Mutating a nanobody against a bacterial MmcQ/YjbR family protein

The starting design is a 125-residue nanobody whose three binding loops (CDRs) rest mainly on a helical face of the target, a bacterial MmcQ/YjbR family DNA-binding protein. All structures and binding outcomes here are computer predictions, not measurements.

Target sequence: MNLAQLRNYFTTKAGSFEDFPFDETTMVIKIQNKMFALIALEKDPLEISLKCDPYLAESFRTQYKAVSAGYHLNKRHWNSIVLDGSIPNKVVLEMIDHSYQLVFDKLTKKNKAEIEKLIEE

Starting binder: QVQLQESGGGTVQPGGSLKLSCSAAPEDFSSLRPAGWFRQAPGQEREFVAGIFLTIGAAYYADSVKGRFTISRDNAMNAVYLQMNSVKAEDTAVYYCAASERGGTVTGPGRYAYWGQGTQVTVSS

Residues are numbered sequentially along each chain, not by an antibody scheme. CDR1 meets target Y9, K90, E94 and D97; CDR2 lies along the helix from K90 to Q101; and CDR3 reaches Y100, F104 and I119. Each design mutates the baseline, the best binder so far.

1. Is I56→G/G110→D predicted to be deleterious to binding? Binder I56, in CDR2, packs against target F60, E94 and H98, while G110 in CDR3 only grazes I119. Yes, severely. No reliable pose emerges. Glycine removes a hydrophobic side chain and loosens the backbone, a plausible cause, though the added charge may contribute.

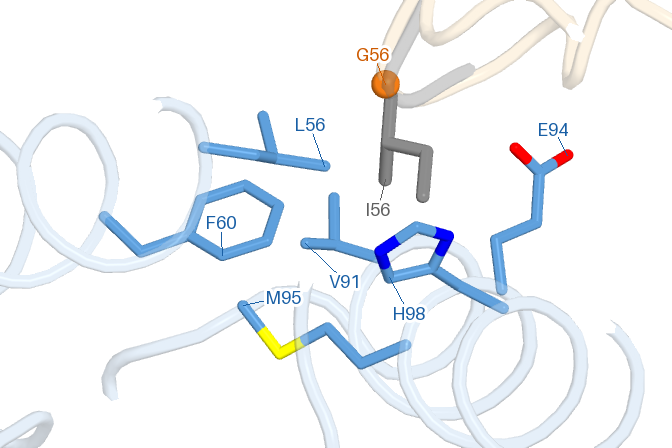
I56→G laid onto the baseline's pose, with the old side chain gray, the new residue orange and target residues, including F60, E94 and H98, blue. Only one of the repeated predictions is pictured each time, with dashes for its possible hydrogen bonds; the description keeps to bonds found in a majority of the models.

2. Does Y60→T/T107→S enhance predicted binding? Binder Y60, in CDR2, hydrogen-bonds to target H98 and rests on Q101, which T107 in CDR3 brushes. No, it is essentially unaltered. T60 barely reaches the target, but S107 gains a hydrogen bond to Q101, perhaps compensating.

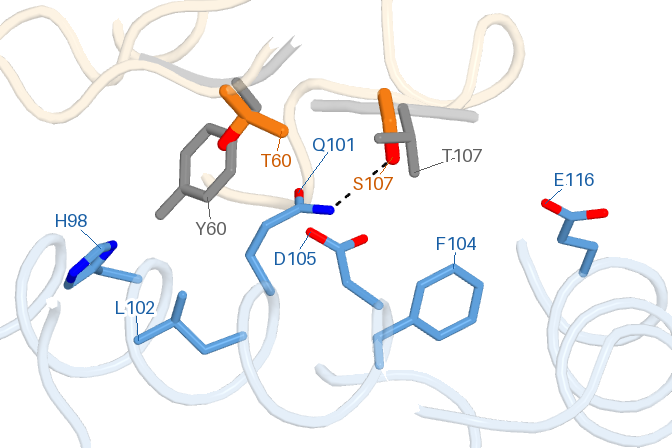
Y60→T/T107→S near target H98, Q101, F104 and D105.

3. Can we expect R33→E/G108→N to damage the interface? Binder R33, in CDR1, forms salt bridges with target E94 and D97 and a hydrogen bond with Y9; G108 in CDR3 has no lasting contact. Yes, binding likely suffers greatly. N108 hardly touches the target, while E33 puts a negative charge beside both acids, so repulsion is the probable cause.

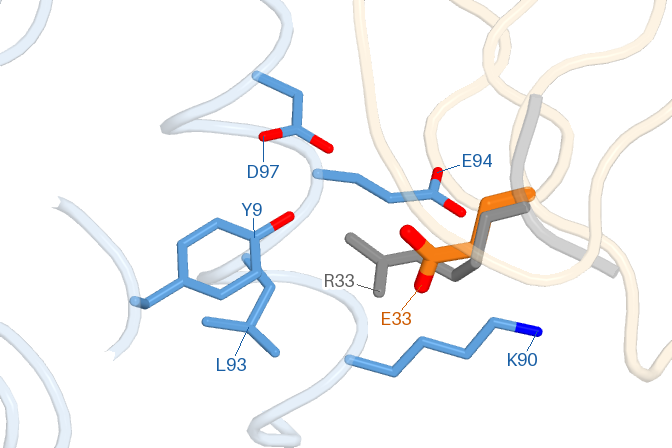
R33→E near target Y9, E94 and D97.

4. Is T107→P/R111→Y deleterious? In CDR3, binder T107 skims target Q101, F104 and D105, and R111 bonds to the T12 backbone and leans on I119. No, it is predicted to be neutral. P107 still skims Q101 and Y111 keeps the I119 contact, suggesting that the arginine's hydrogen bond is dispensable.

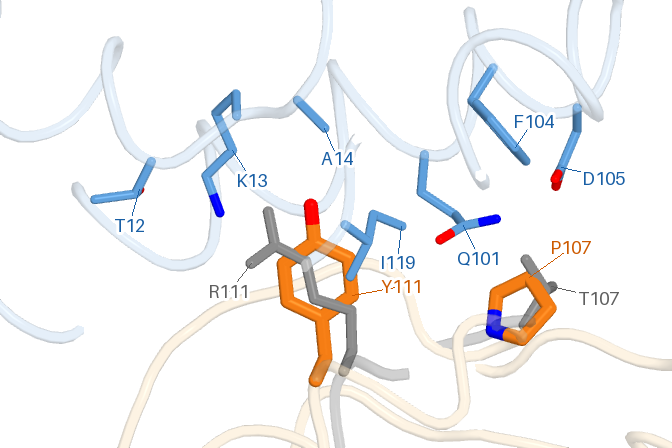
T107→P/R111→Y near target T12, Q101 and I119.

5. Does R33→N/F53→S enhance binding? Binder R33 pairs with the target's two acids, and F53 in CDR2 covers D97, H98 and Q101. No, predicted binding falls sharply. The model finds no convincing pose. Losing a positive charge and an aromatic ring together probably strips the center of the interface.

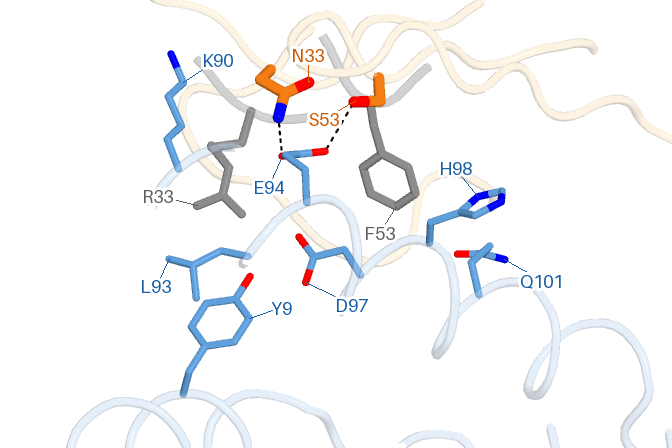
R33→N/F53→S near target E94, D97, H98 and Q101.

6. Might L54→K/T105→M damage the interface? Binder L54, in CDR2, grazes target E94, and T105 in CDR3 sits against Y100, Q101 and F104. Yes, binding likely suffers badly. With no dependable pose, the contacts cannot show which mutation is responsible.

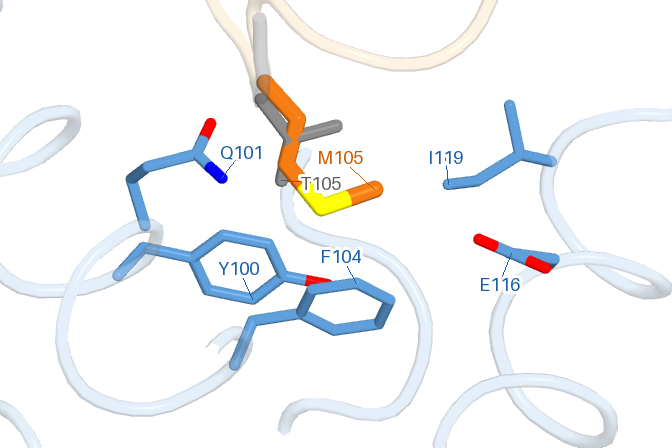
T105→M near target Y100, Q101 and F104.

7. Is F53→Y/A58→V deleterious? In CDR2, binder F53 lies over target D97, H98 and Q101, and A58 also touches H98. Yes, it is predicted to be strongly so. The complex has no trustworthy pose. Both mutations add bulk near H98, and either could cause crowding.

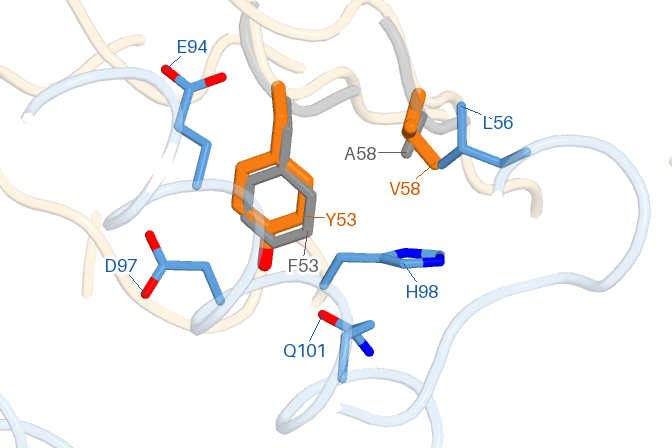
F53→Y/A58→V near target D97, H98 and Q101.

8. Does G104→V/T105→I enhance binding? In CDR3, binder G104 makes a backbone hydrogen bond to target D97, and T105 contacts Y100, Q101 and F104. Yes, predicted binding improves, and this becomes the baseline. V104 packs against target Y100 and I119, I105 bonds to Q101 through its backbone, and binder V106 reaches F104. The greasier loop seems to suit this hydrophobic patch, although neither mutation is tested alone.

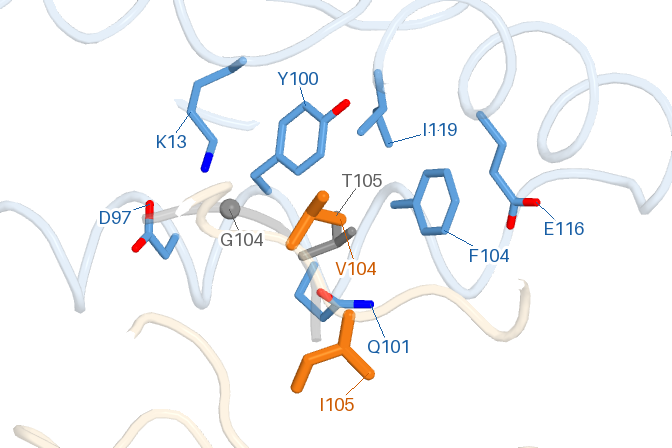
G104→V/T105→I near target Y100, Q101, F104 and I119.

9. Would G103→E/I105→F damage the interface? The backbones of binder G103 and I105, both in CDR3, hydrogen-bond to target K13 and Q101 respectively. Yes, binding likely suffers. F105 packs against Y100, F104 and I119, but both bonds disappear. E103 lands against Y9 and the acidic D97, which may be an unfavorable place for a negative charge.

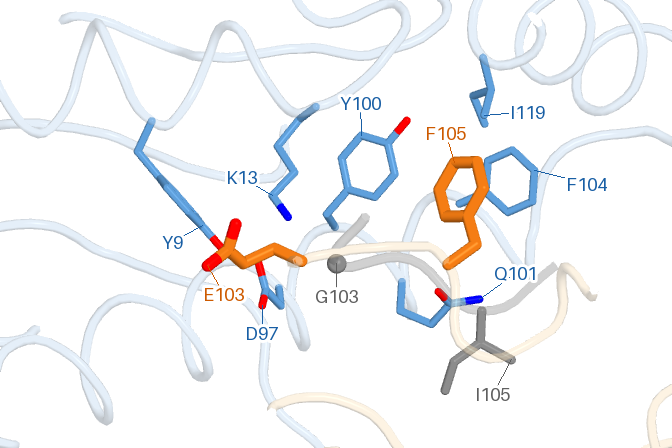
G103→E/I105→F near target K13, D97, Y100 and F104.

10. Is S30→E/G103→S deleterious? Binder S30, in CDR1, and G103 make backbone hydrogen bonds to target K90 and K13 respectively. No, the prediction is neutral. E30 keeps its bond, which needs no particular side chain. S103 only brushes K13 and D97, so that bond appears expendable.

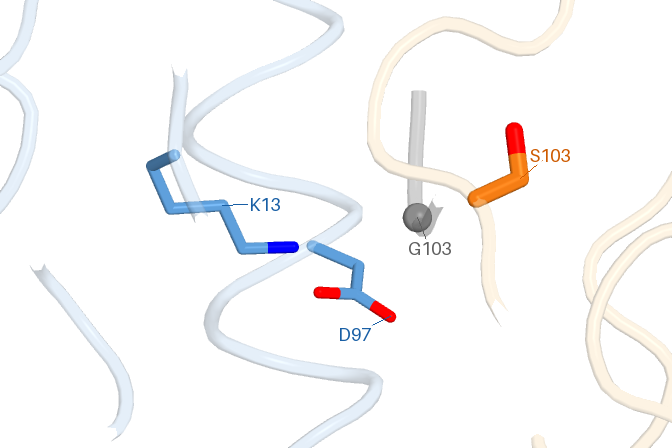
G103→S near target K13 and D97.

11. Does S30→Q/I105→P enhance binding? Binder S30 and I105 hold target K90 and Q101 through backbone bonds. No, predicted binding is about the same. Q30 retains the K90 bond, P105 packs against Y100 and I119, and binder V106 takes over bonding to Q101. Proline apparently serves as another compact nonpolar residue.

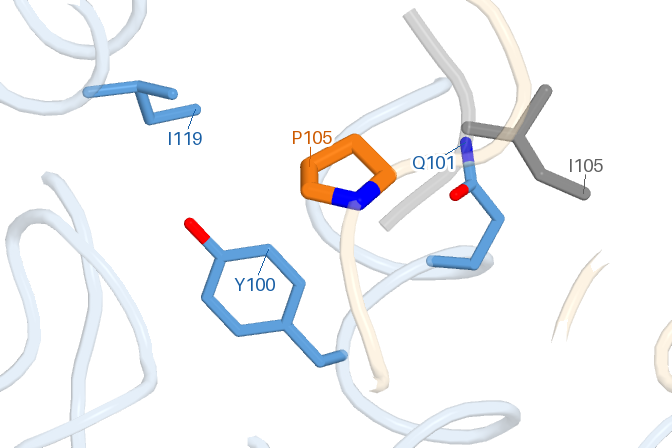
I105→P near target Y100, Q101 and I119.

12. Should we expect R33→I/I105→Q to damage the interface? Binder R33 now hydrogen-bonds to target Y9 and forms a salt bridge with D97, while I105 bonds to Q101. Yes, binding likely weakens. I33 merely packs against E94, and polar Q105 lies against Y100 and F104. The lost charge pair is a reasonable suspect, though glutamine may also fit poorly.

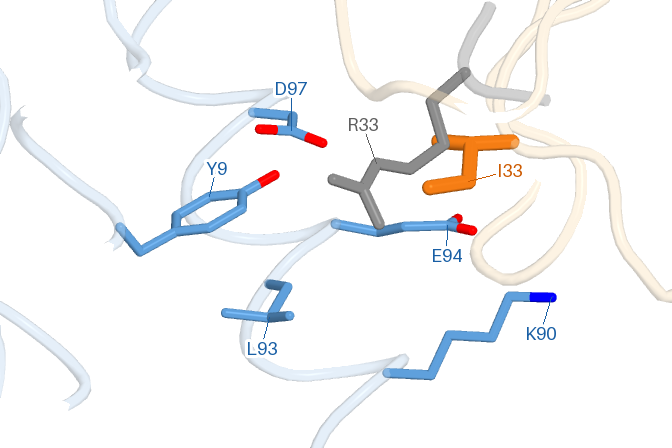
R33→I near target Y9, E94 and D97.

13. Is F53→Y/R111→Q deleterious? Binder F53 covers target D97, H98 and Q101, while R111 now contacts E116 and I119 and forms a salt bridge with E120. No, it is predicted to be highly advantageous, and it becomes the baseline. Y53 packs against E94 and D97, and Q111 keeps only I119. Elsewhere, binder I56, Y60 and I105 gain packing against target V91, H98 and Y100 respectively. Better overall seating may explain the gain, but credit cannot be divided. In hindsight, A58→V looks the likelier problem in design 7, though the baseline differed.

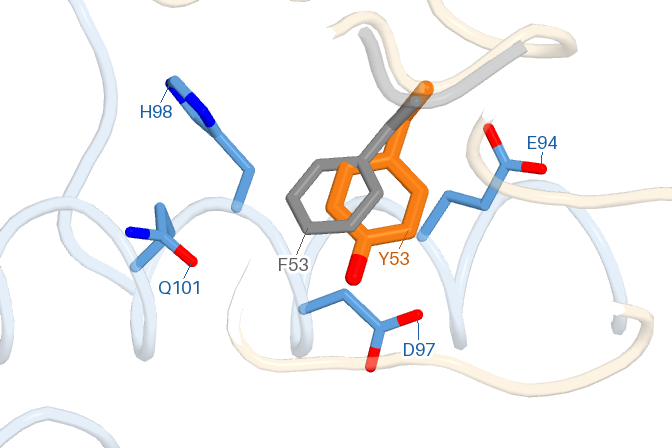
F53→Y near target E94, D97, H98 and Q101.

14. Does P34→A/T55→S enhance binding? Binder P34, in CDR1, has no stable target contact; T55 in CDR2 packs against target V91 and hydrogen-bonds to E94 through both backbone and side chain. No, it reduces predicted binding. S55 keeps both bonds but loses V91. The missing methyl group could matter, as could loosening CDR1 by removing its proline.

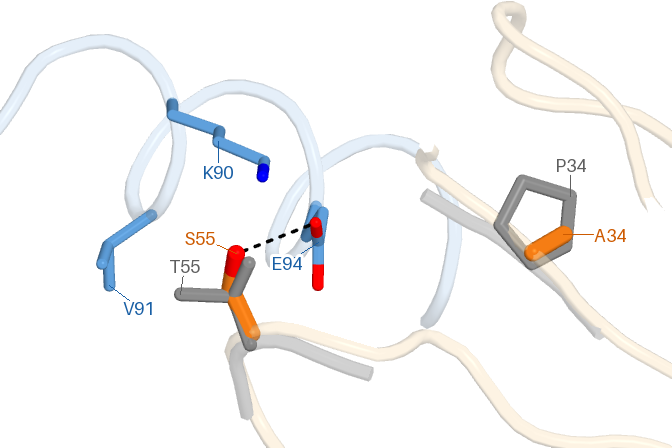
P34→A/T55→S near target K90, V91 and E94.

15. Could G103→K/I105→Y damage the interface? Binder G103 now lightly touches target Y9, K13 and D97, and I105 nestles against Y100, F104 and I119. Yes, binding likely suffers heavily. No credible pose remains. Two large side chains may overfill the space beneath CDR3.

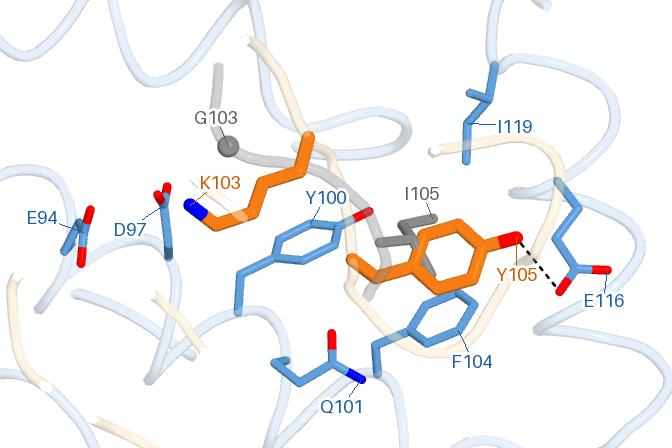
G103→K/I105→Y near target D97, Y100, F104 and I119.

16. Is T55→R/T107→S deleterious? Binder T55 engages target V91 and E94, and T107 skims Q101, F104 and D105. No, it is predicted to be neutral. S107 makes no lasting contact. R55 forms a salt bridge with E94 but sits near the positive K90, so attraction and repulsion may cancel.

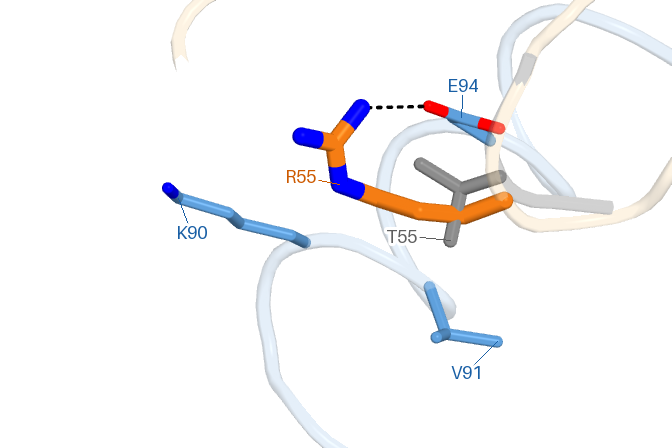
T55→R near target K90, V91 and E94.

The best binder overall is design 13, carrying F53→Y/G104→V/T105→I/R111→Q. It has a confidently modelled interface and is predicted to bind far better than the starting design.

Final binder: QVQLQESGGGTVQPGGSLKLSCSAAPEDFSSLRPAGWFRQAPGQEREFVAGIYLTIGAAYYADSVKGRFTISRDNAMNAVYLQMNSVKAEDTAVYYCAASERGVIVTGPGQYAYWGQGTQVTVSS

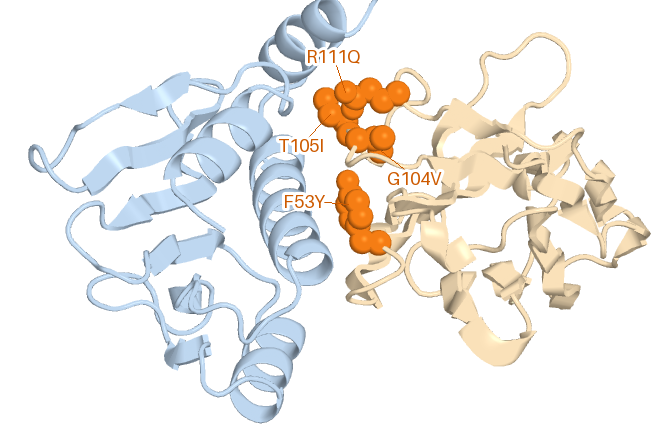
The final complex, with the target pale blue, the binder pale orange and side chains that differ from the start as orange spheres.

What does this target want from a binder? Because mutations come in pairs, single-position preferences are inferences. The predictions favor arginine at binder position 33, beside target Y9 and D97; every design replacing it fares worse. In CDR2, they favor an aromatic ring at 53 over E94 and D97, a residue at 55 that engages E94 (threonine or arginine), hydrophobic isoleucine at 56 against F60, V91 and H98, and a small alanine at 58.

In CDR3, they favor compact nonpolar residues, valine at 104 and isoleucine or proline at 105, near the target's Y100, F104 and I119 patch. Binder position 111 touches I119 without needing a charge, and the best design has glutamine there. Positions 30 and 107 tolerate the substitutions tried.

The predictions argue against negative charge facing target E94 and D97, stripping the side chains from binder 53 or 56, large charged residues at 103, and long or aromatic residues at 105.